User: The target is a bacterial GIY-YIG domain-containing protein: MYYLYILKSGEDNRLYIGQTKDVEKRLLRHNLGMVKATRNRRPFELIFCKEYVTRKDAVKIERYLKSLKGGVQFNEVLKRWGVAKW

The starting antibody Fv is: VH: QVQLQESGPGLVKPSETLSLTCTVSGGSKSLRYYQWSWIRQHPGKGLEWIGYIFYKRNKLYNPSLKSRVTISVDTSKNQFSLKLSSVTAADTAVYYCAGRIVFGSSDDDERVQVWGQGTTVTVSS VL: DIQMTQSPSSLSASVGDRVTITCRASQSIFKDLNWYQQKPGKAPKLLIYAAKYLASGVPSRFSGSGSGTDFTLTISSLQPEDFATYYCQQDFEPSQAFGQGTKVEIK

In silico complex, binder last:
Amino acid sequence: MYYLYILKSGEDNRLYIGQTKDVEKRLLRHNLGMVKATRNRRPFELIFCKEYVTRKDAVKIERYLKSLKGGVQFNEVLKRWGVAKW
Amino acid sequence: QVQLQESGPGLVKPSETLSLTCTVSGGSKSLRYYQWSWIRQHPGKGLEWIGYIFYKRNKLYNPSLKSRVTISVDTSKNQFSLKLSSVTAADTAVYYCAGRIVFGSSDDDERVQVWGQGTTVTVSS
Amino acid sequence: DIQMTQSPSSLSASVGDRVTITCRASQSIFKDLNWYQQKPGKAPKLLIYAAKYLASGVPSRFSGSGSGTDFTLTISSLQPEDFATYYCQQDFEPSQAFGQGTKVEIK
């Protein structure tokens, strides 16, 4: 299984969206500073996770969410997913 | 091999609060890797989603019920619960708990979707 | 909320028949659709997840197809144990709306 995941940064309260085959290992890598894109935004907490059978499908959803660029549509998706009240 | 078991009273009086518990057994992962739902089925009708919790934080309720619904988790007892306030005869149904285990390990290639066997709740005087 | 419309609401069929049930979502749910089978007095049983993947122990006569808004469950050769009610369920959002069900009855 592949996983779409959403992390919340304790540093800036912004979200990070990714996909991975192993959420526990990936979260640990983020919090150890081993991911350049998120190194200065640590620590992170997992706030949402959803499984997909293929990497292609997980990447497709990741791209969909990123295409909303944190705008009104993105916030509505988060609300409908129960994430926005976080 | 996660198993779910619903428990609670089968008969509830109108205007009271329906309170159900789902006990989780056989799981080795922390409850934060589970997505927990309550679903009900009225006599002769289809399935109605009541609400969902992921971890202790992400909660959603069916809009038609949300003013009366509370879902919570007790990790010390491996339980999650449903409370539905101000019940009427229209709340008579079979109530199911259901869960999906979200594994964070590369060794977990199988989707785990589990349902309890259901518990019948009758709202009557 | 995402609405799931299932068709037909019931059908009558004979053992050996090919059965097709359709499900339509009110918006794209990508491939995030499950199919369940329910027999009287029993909890629903997962048949198909992610539109087309068989759940463990489900016979190969069951198949699923579709993406976006239109999905199909097919039983290639109906068996006596397949007379049941079938539900689609969107799995794109946690609200997990179900179709109204399709009762498959013996002819």
């Amino acid at each position: 299984m592949y996983y779409l995941y959403i992390l919340k940064s304790g540093e800036d309260n912004r979200l990070y969206i990714g996909q991975t085959k192993d959420v526990e290992k990936r979260l640990l890598r983020h919090n150890l500073g081993m991911v350049k894109a998120t190194r200065n935004r640590r620590p992170f907490e997992l706030i949402f996770c959803k499984e997909y059978v293929t990497r292609k499908d997980a990447v497709k959803i990741e791209r969909y969410l990123k295409s909303l660029k944190g705008g009104v549509q993105f916030n509505e998706v988060l609300k409908r997913w129960g994430v926005a009240k976080w | 091999q996660v198993q779910l078991q619903e428990s609670g009273p089968g008969l509830v009086k109108p205007s009271e609060t329906l309170s159900l518990t789902c006990t989780v057994s056989g799981g080795s992962k922390s409850l934060r890797y589970y997505q927990w739902s309550w679903i009900r089925q009225h006599p002769g009708k289809g399935l109605e989603w009541i609400g969902y919790i992921f971890y202790k934080r992400n909660k959603l309720y069916n809009p038609s019920l949300k003013s009366r619904v509370t879902i919570s988790v007790d990790t010390s007892k491996n339980q999650f619960s449903l409370k539905l306030s101000s019940v009427t005869a229209a709340d008579t149904a079979v109530y199911y708990c259901a869960g999906r285990i979200v594994f964070g390990s590369s060794d977990d290639d199988e989707r785990v979707q589990v349902w309890g066997q259901g518990t019948t709740v009758t709202v009557s005087s | 909320d995402i609405q799931m419309t299932q068709s037909p609401s019931s059908l009558s069929a004979s053992v050996g028949d090919r059965v097709t049930i359709t499900c339509r979502a009110s918006q794209s749910i990508f491939k995030d659709l499950n199919w369940y089978q329910q027999k009287p007095g029993k909890a629903p049983k997962l048949l198909i997840y992610a539109a087309k993947y068989l759940a463990s122990g489900v016979p190969s006569r069951f198949s699923g197809s579709g993406s976006g808004t239109d999905f199909t469950l097919t039983i290639s050769s109906l068996q006596p144990e397949d007379f049941a009610t079938y539900y689609c369920q969107q799995d794109f959002e946690p609200s997990q709306a179900f179709g109204q069900g399709t009762k498959v009855e013996i002819k």

All structures and outcomes here are computed predictions rather than measurements.

How would binding shift if the binder took on H:F103->M? H: and L: mark its heavy and light chains, each numbered sequentially; target residues have no prefix.

Expert: It would probably strengthen greatly. In CDR-H3, H:F103 only grazes Y3, whereas methionine packs against V23 and C49. Its flexible side chain may reach a hydrophobic patch that the rigid ring cannot. Elsewhere, H:R32 gains a salt bridge with E24, and H:N58 gains contacts with V83 and the A84 backbone. This candidate becomes the running best.

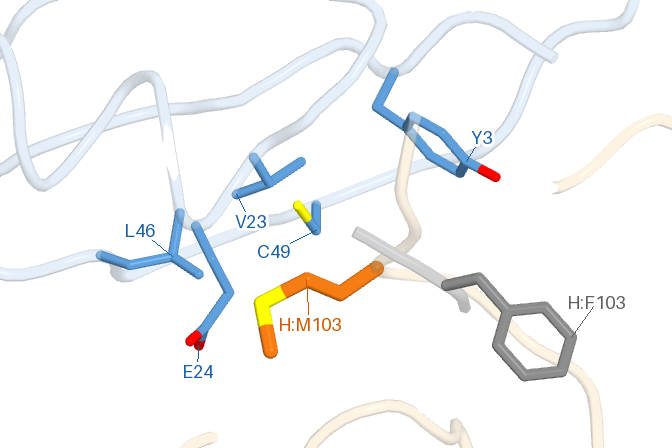
H:F103->M with the old binder overlaid on the new pose, showing the old side chain in gray, the new in orange, and target Y3, V23, E24, L46 and C49 in blue. Dashes in these pictures mark polar contacts in a single prediction; only those that persist from model to model count as bonds in the text.

User: True or false: H:I101->L strengthens binding.

Expert: False; predicted binding gets weaker. This CDR-H3 isoleucine brushes Y3 and E51, and leucine brushes only E51. The H:D108 backbone hydrogen bond to M1 and the H:R111 salt bridge with E51 disappear, though new packing forms elsewhere. Moving the side-chain branch may reshape the loop. Isoleucine stays.

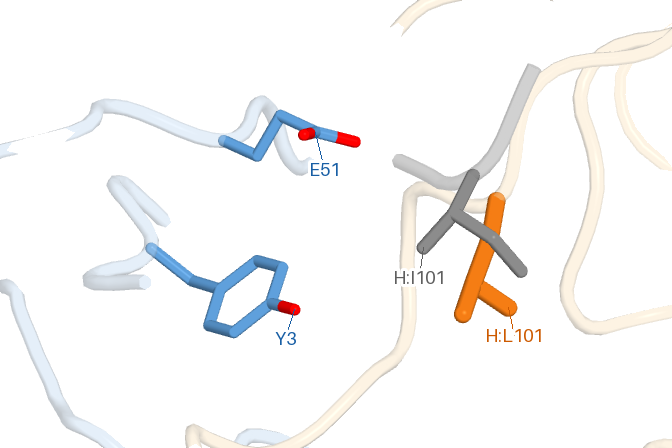
H:I101->L beside target Y3 and E51.

User: If H:D108->Q were the only difference from the running best, would binding remain the same?

Expert: Yes, it is predicted to remain about the same. Glutamine keeps this CDR-H3 position's backbone hydrogen bond with M1 and adds packing against M1 and Y3, while H:N58 loses its bond to A84. The added contact brings no clear benefit, so aspartate is kept.

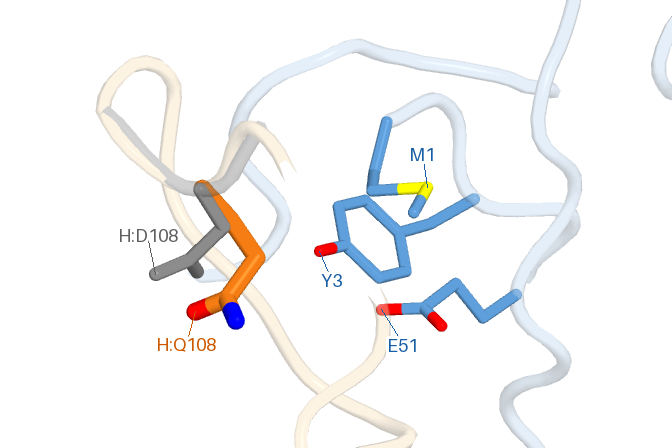
H:D108->Q with target M1, Y3 and E51.

User: Does H:D109->S give the target a stronger partner than the running best?

Expert: No, a weaker one is predicted. H:D109, in CDR-H3, only skims M1, and serine makes no lasting contact. The links from H:D108 to M1 and from H:R111 to E51 are lost, suggesting an indirect effect through loop shape. The substitution is dropped.

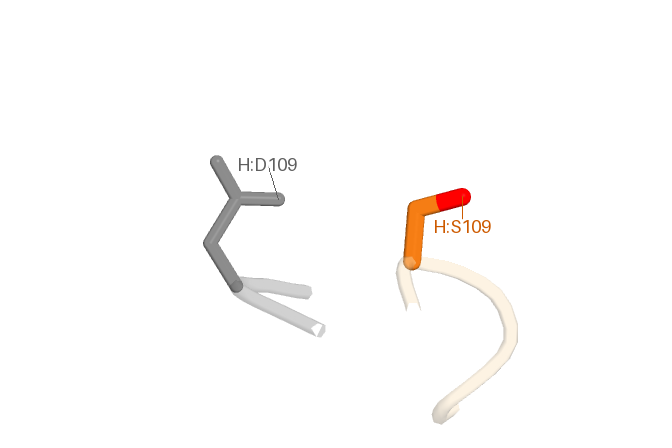
H:D109->S, with the old binder overlaid on the new pose and no target residue near enough to draw.

User: How would you characterise the impact of H:F54->W on the bound state?

Expert: The modelled bound state is stabilised. In CDR-H2, phenylalanine rests on C49, while tryptophan spans L46, I47 and C49. The larger ring plausibly buries more of this hydrophobic strand. H:R57 also gains a hydrogen bond to the K85 backbone. The H:D108 and H:R111 links to M1 and E51 vanish here too, so losing them need not be decisive. This candidate becomes the running best, carrying H:F54->W/H:F103->M.

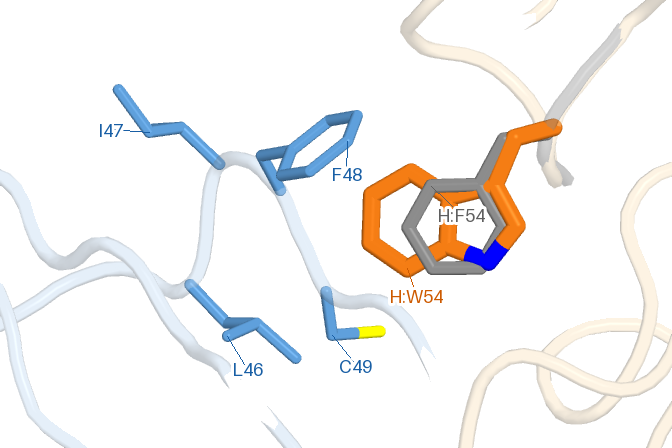
H:F54->W beside target L46, I47, F48 and C49.

User: How would binding shift with H:D109->N?

Expert: It would probably not shift. Neither residue holds a contact with the target, although H:S106 loses its backbone hydrogen bond with K21. The negative charge appears dispensable here. Since serine was tried before H:W54 was present, the two substitutions are not directly comparable. Aspartate stays.

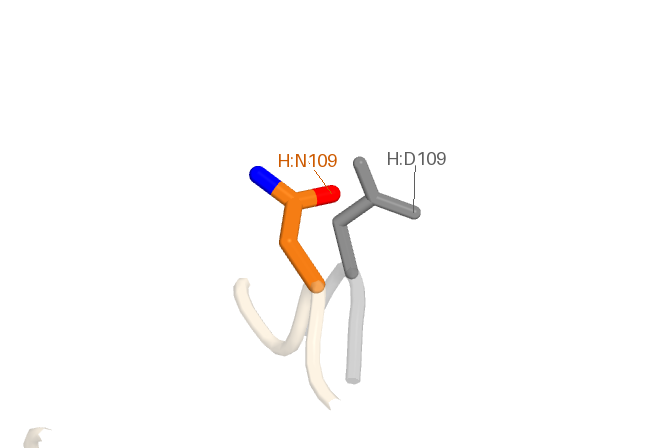
H:D109->N, with no target residue close enough to show.

User: True or false: H:G104->I strengthens binding.

Expert: False; binding is expected to weaken. This CDR-H3 glycine forms a backbone hydrogen bond with V23; isoleucine loses it and only grazes Y3 and K21. In CDR-H2, H:R57 also loses its hold on A84 and K85. A bulky, branched residue may prevent the close approach or backbone shape that glycine allows. Glycine is retained.

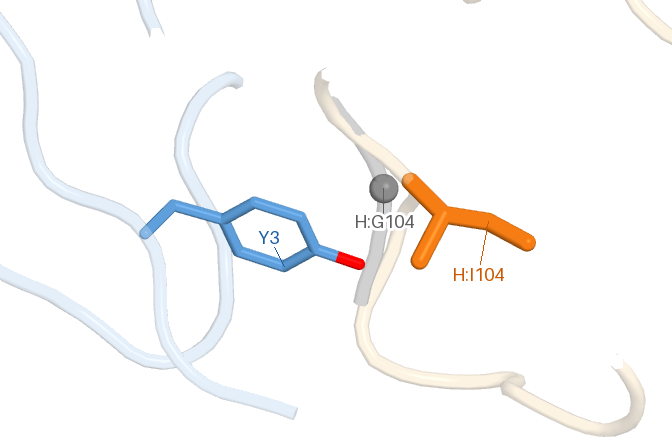
H:G104->I near target Y3.

User: With H:S105->P as the only difference, would binding remain the same?

Expert: Yes, the prediction is about the same. Proline lies against D22 just as the CDR-H3 serine does. Hydrogen bonds from H:Y33 to E24, H:R100 to E51 and H:G104 to V23 disappear without evident cost, so the V23 bond alone probably does not explain the preference for H:G104. The running best is unchanged.

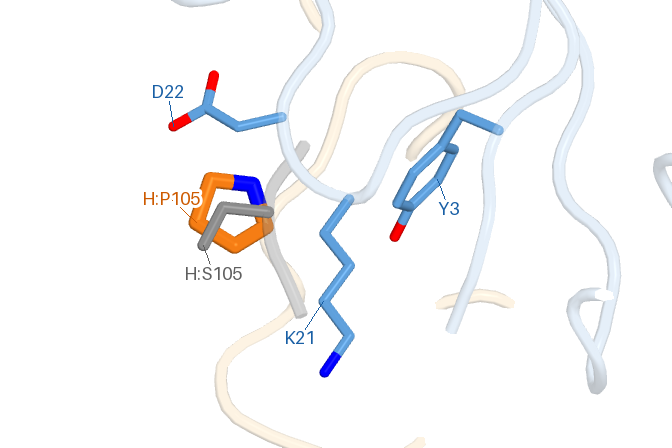
H:S105->P with target Y3, K21 and D22.

User: Does H:Y33->R give the target a stronger partner?

Expert: No, an equivalent one is predicted. The CDR-H1 tyrosine packs against E24 and hydrogen-bonds to it, whereas arginine hardly reaches it despite the complementary charge. CDR-H3 trades backbone bonds with V23 and K21 for hydrogen bonds to D22 and a salt bridge from H:D107 to K25, which may compensate. Tyrosine stays.

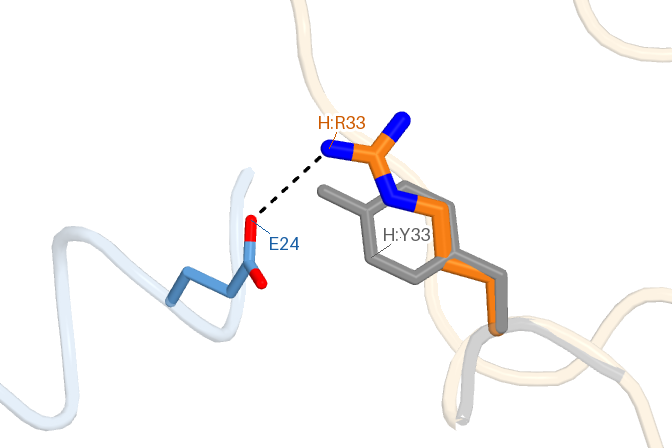
H:Y33->R beside target E24.

User: What is the impact of L:Y53->W on the bound state?

Expert: Its computed stability is essentially unaltered. Either ring at this CDR-L2 position rests on V53, and the larger one finds no additional partner, unlike tryptophan at H:54. The substitution is not carried forward.

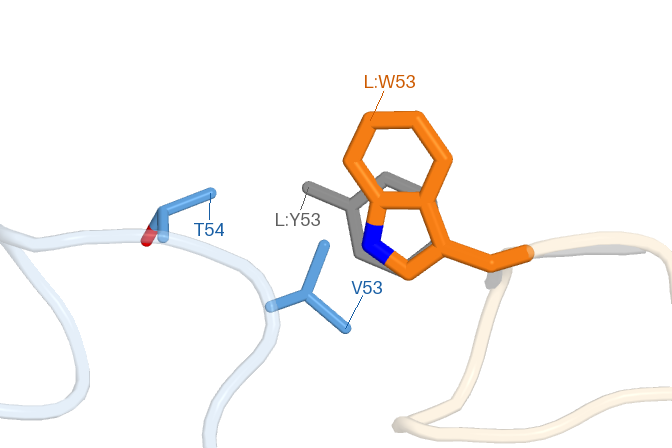
L:Y53->W with target V53 and T54.

User: How would binding shift if the binder took on H:L60->G?

Expert: It would likely weaken. The CDR-H2 leucine covers G82, and glycine has no side chain to do so. H:R57 and H:N58 also lose their contacts with A84. Lost packing and a looser backbone may together unsettle this loop against the target's C-terminal tail. Leucine is kept.

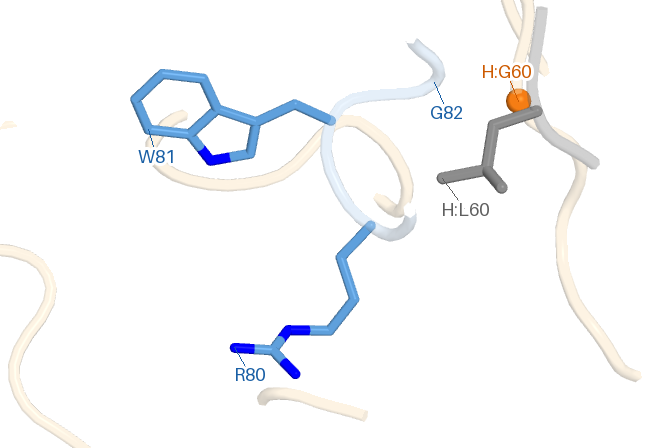
H:L60->G near target R80, W81 and G82.

User: True or false: H:Y33->N strengthens binding.

Expert: False; predicted binding is essentially unchanged. The shorter asparagine gives up tyrosine's contacts with E24, and the CDR-H3 backbone bonds to V23 and K21 also go. The contacts do not explain why this is tolerated. The running best stands.

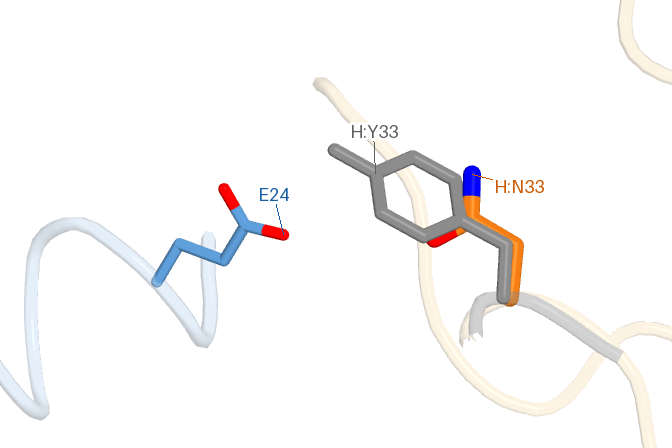
H:Y33->N with target E24.

User: If L:E93->A were the only difference, would binding remain the same?

Expert: Yes, it is expected to stay about the same. This CDR-L3 glutamate forms a salt bridge with R80 and both hydrogen-bonds to and packs against W81; alanine merely brushes W81. Those polar contacts may only just repay the cost of stripping water from the charged group. Glutamate remains.

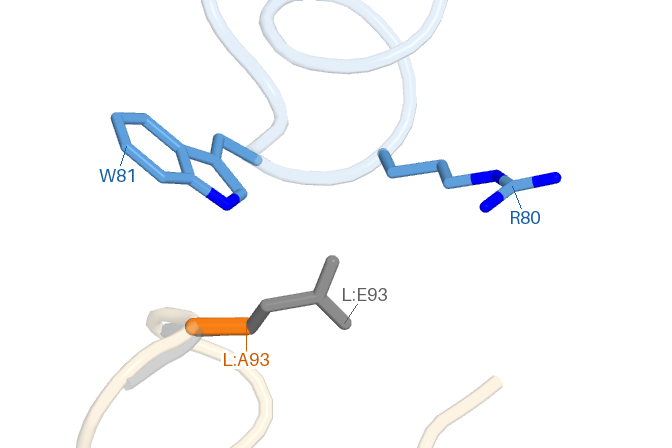
L:E93->A beside target R80 and W81.

User: Does H:Y33->W make a stronger partner than the running best?

Expert: No, a comparable one, by prediction. Tryptophan touches E24 only lightly, without tyrosine's hydrogen bond. Elsewhere, L:Y49 gains packing against M1 and H:R100 loses its bond to the E51 backbone. Together with arginine and asparagine, this suggests that the position's contact with E24 contributes little. Tyrosine is retained.

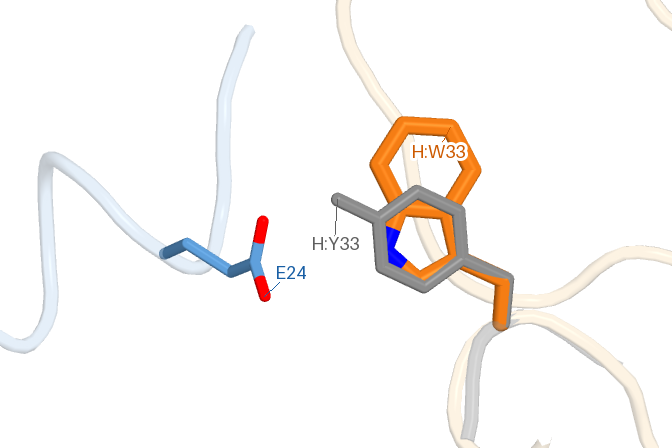
H:Y33->W near target E24.

User: How would you characterise the impact of H:S105->G on the bound state?

Expert: The modelled bound state is about as stable as before. Glycine gives up serine's packing against D22 and just skims Y3, while H:S106 loses its backbone bond with K21. With both flexible glycine and rigid proline tolerated, this position seems undemanding. Serine stays.

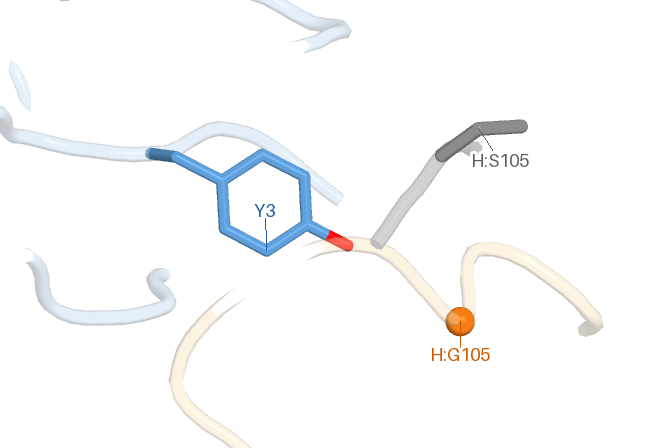
H:S105->G near target Y3, with the old binder overlaid on the new pose.

User: Which candidate is best overall?

Expert: The one carrying H:F54->W/H:F103->M, which is predicted to bind far better than the starting design and has a confidently modelled interface.

Its sequence is: VH: QVQLQESGPGLVKPSETLSLTCTVSGGSKSLRYYQWSWIRQHPGKGLEWIGYIWYKRNKLYNPSLKSRVTISVDTSKNQFSLKLSSVTAADTAVYYCAGRIVMGSSDDDERVQVWGQGTTVTVSS VL: DIQMTQSPSSLSASVGDRVTITCRASQSIFKDLNWYQQKPGKAPKLLIYAAKYLASGVPSRFSGSGSGTDFTLTISSLQPEDFATYYCQQDFEPSQAFGQGTKVEIK

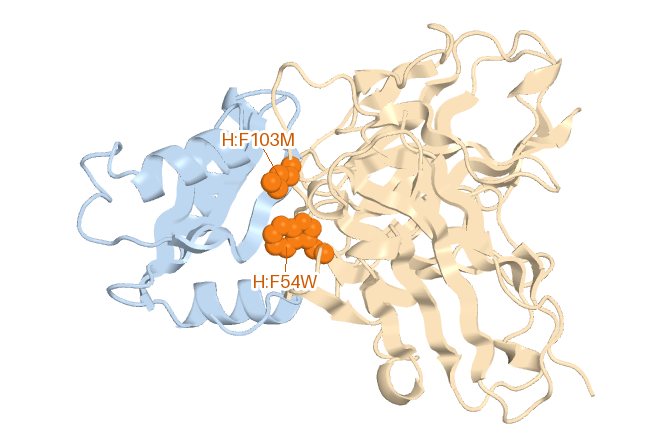
The whole final complex, with the target pale blue, the binder pale orange and the side chains of H:F54->W/H:F103->M as orange spheres.

User: What does this target want from a binder?

Expert: The predictions favor fuller hydrophobic coverage around C49: a broad aromatic ring at H:54 reaching L46 and I47, and a flexible nonpolar side chain at H:103 reaching V23. They also favor keeping isoleucine at H:101, glycine at H:104 and leucine at H:60 against G82.

Other modelled contacts are untested by substitution. H:R57 pairs with E45 and joins H:N58 in hydrogen-bonding to the tail's backbone. H:R100, L:K31 and L:D32 supply complementary charges for E51, D57 and K50, respectively. The aromatic L:F30 lies against K60, I61 and Y64, while L:F92 and L:P94 cover W81.

The predictions disfavor isoleucine's bulk at H:104, leucine at H:101 and removing the side chain at H:60. Serine at H:109 also fares worse, although asparagine is tolerated in a later background. The substitutions tried at H:33, H:105, H:108, L:53 and L:93 change little, so the predictions favor a better fit to the patch around C49 over simply adding bulk or contacts elsewhere.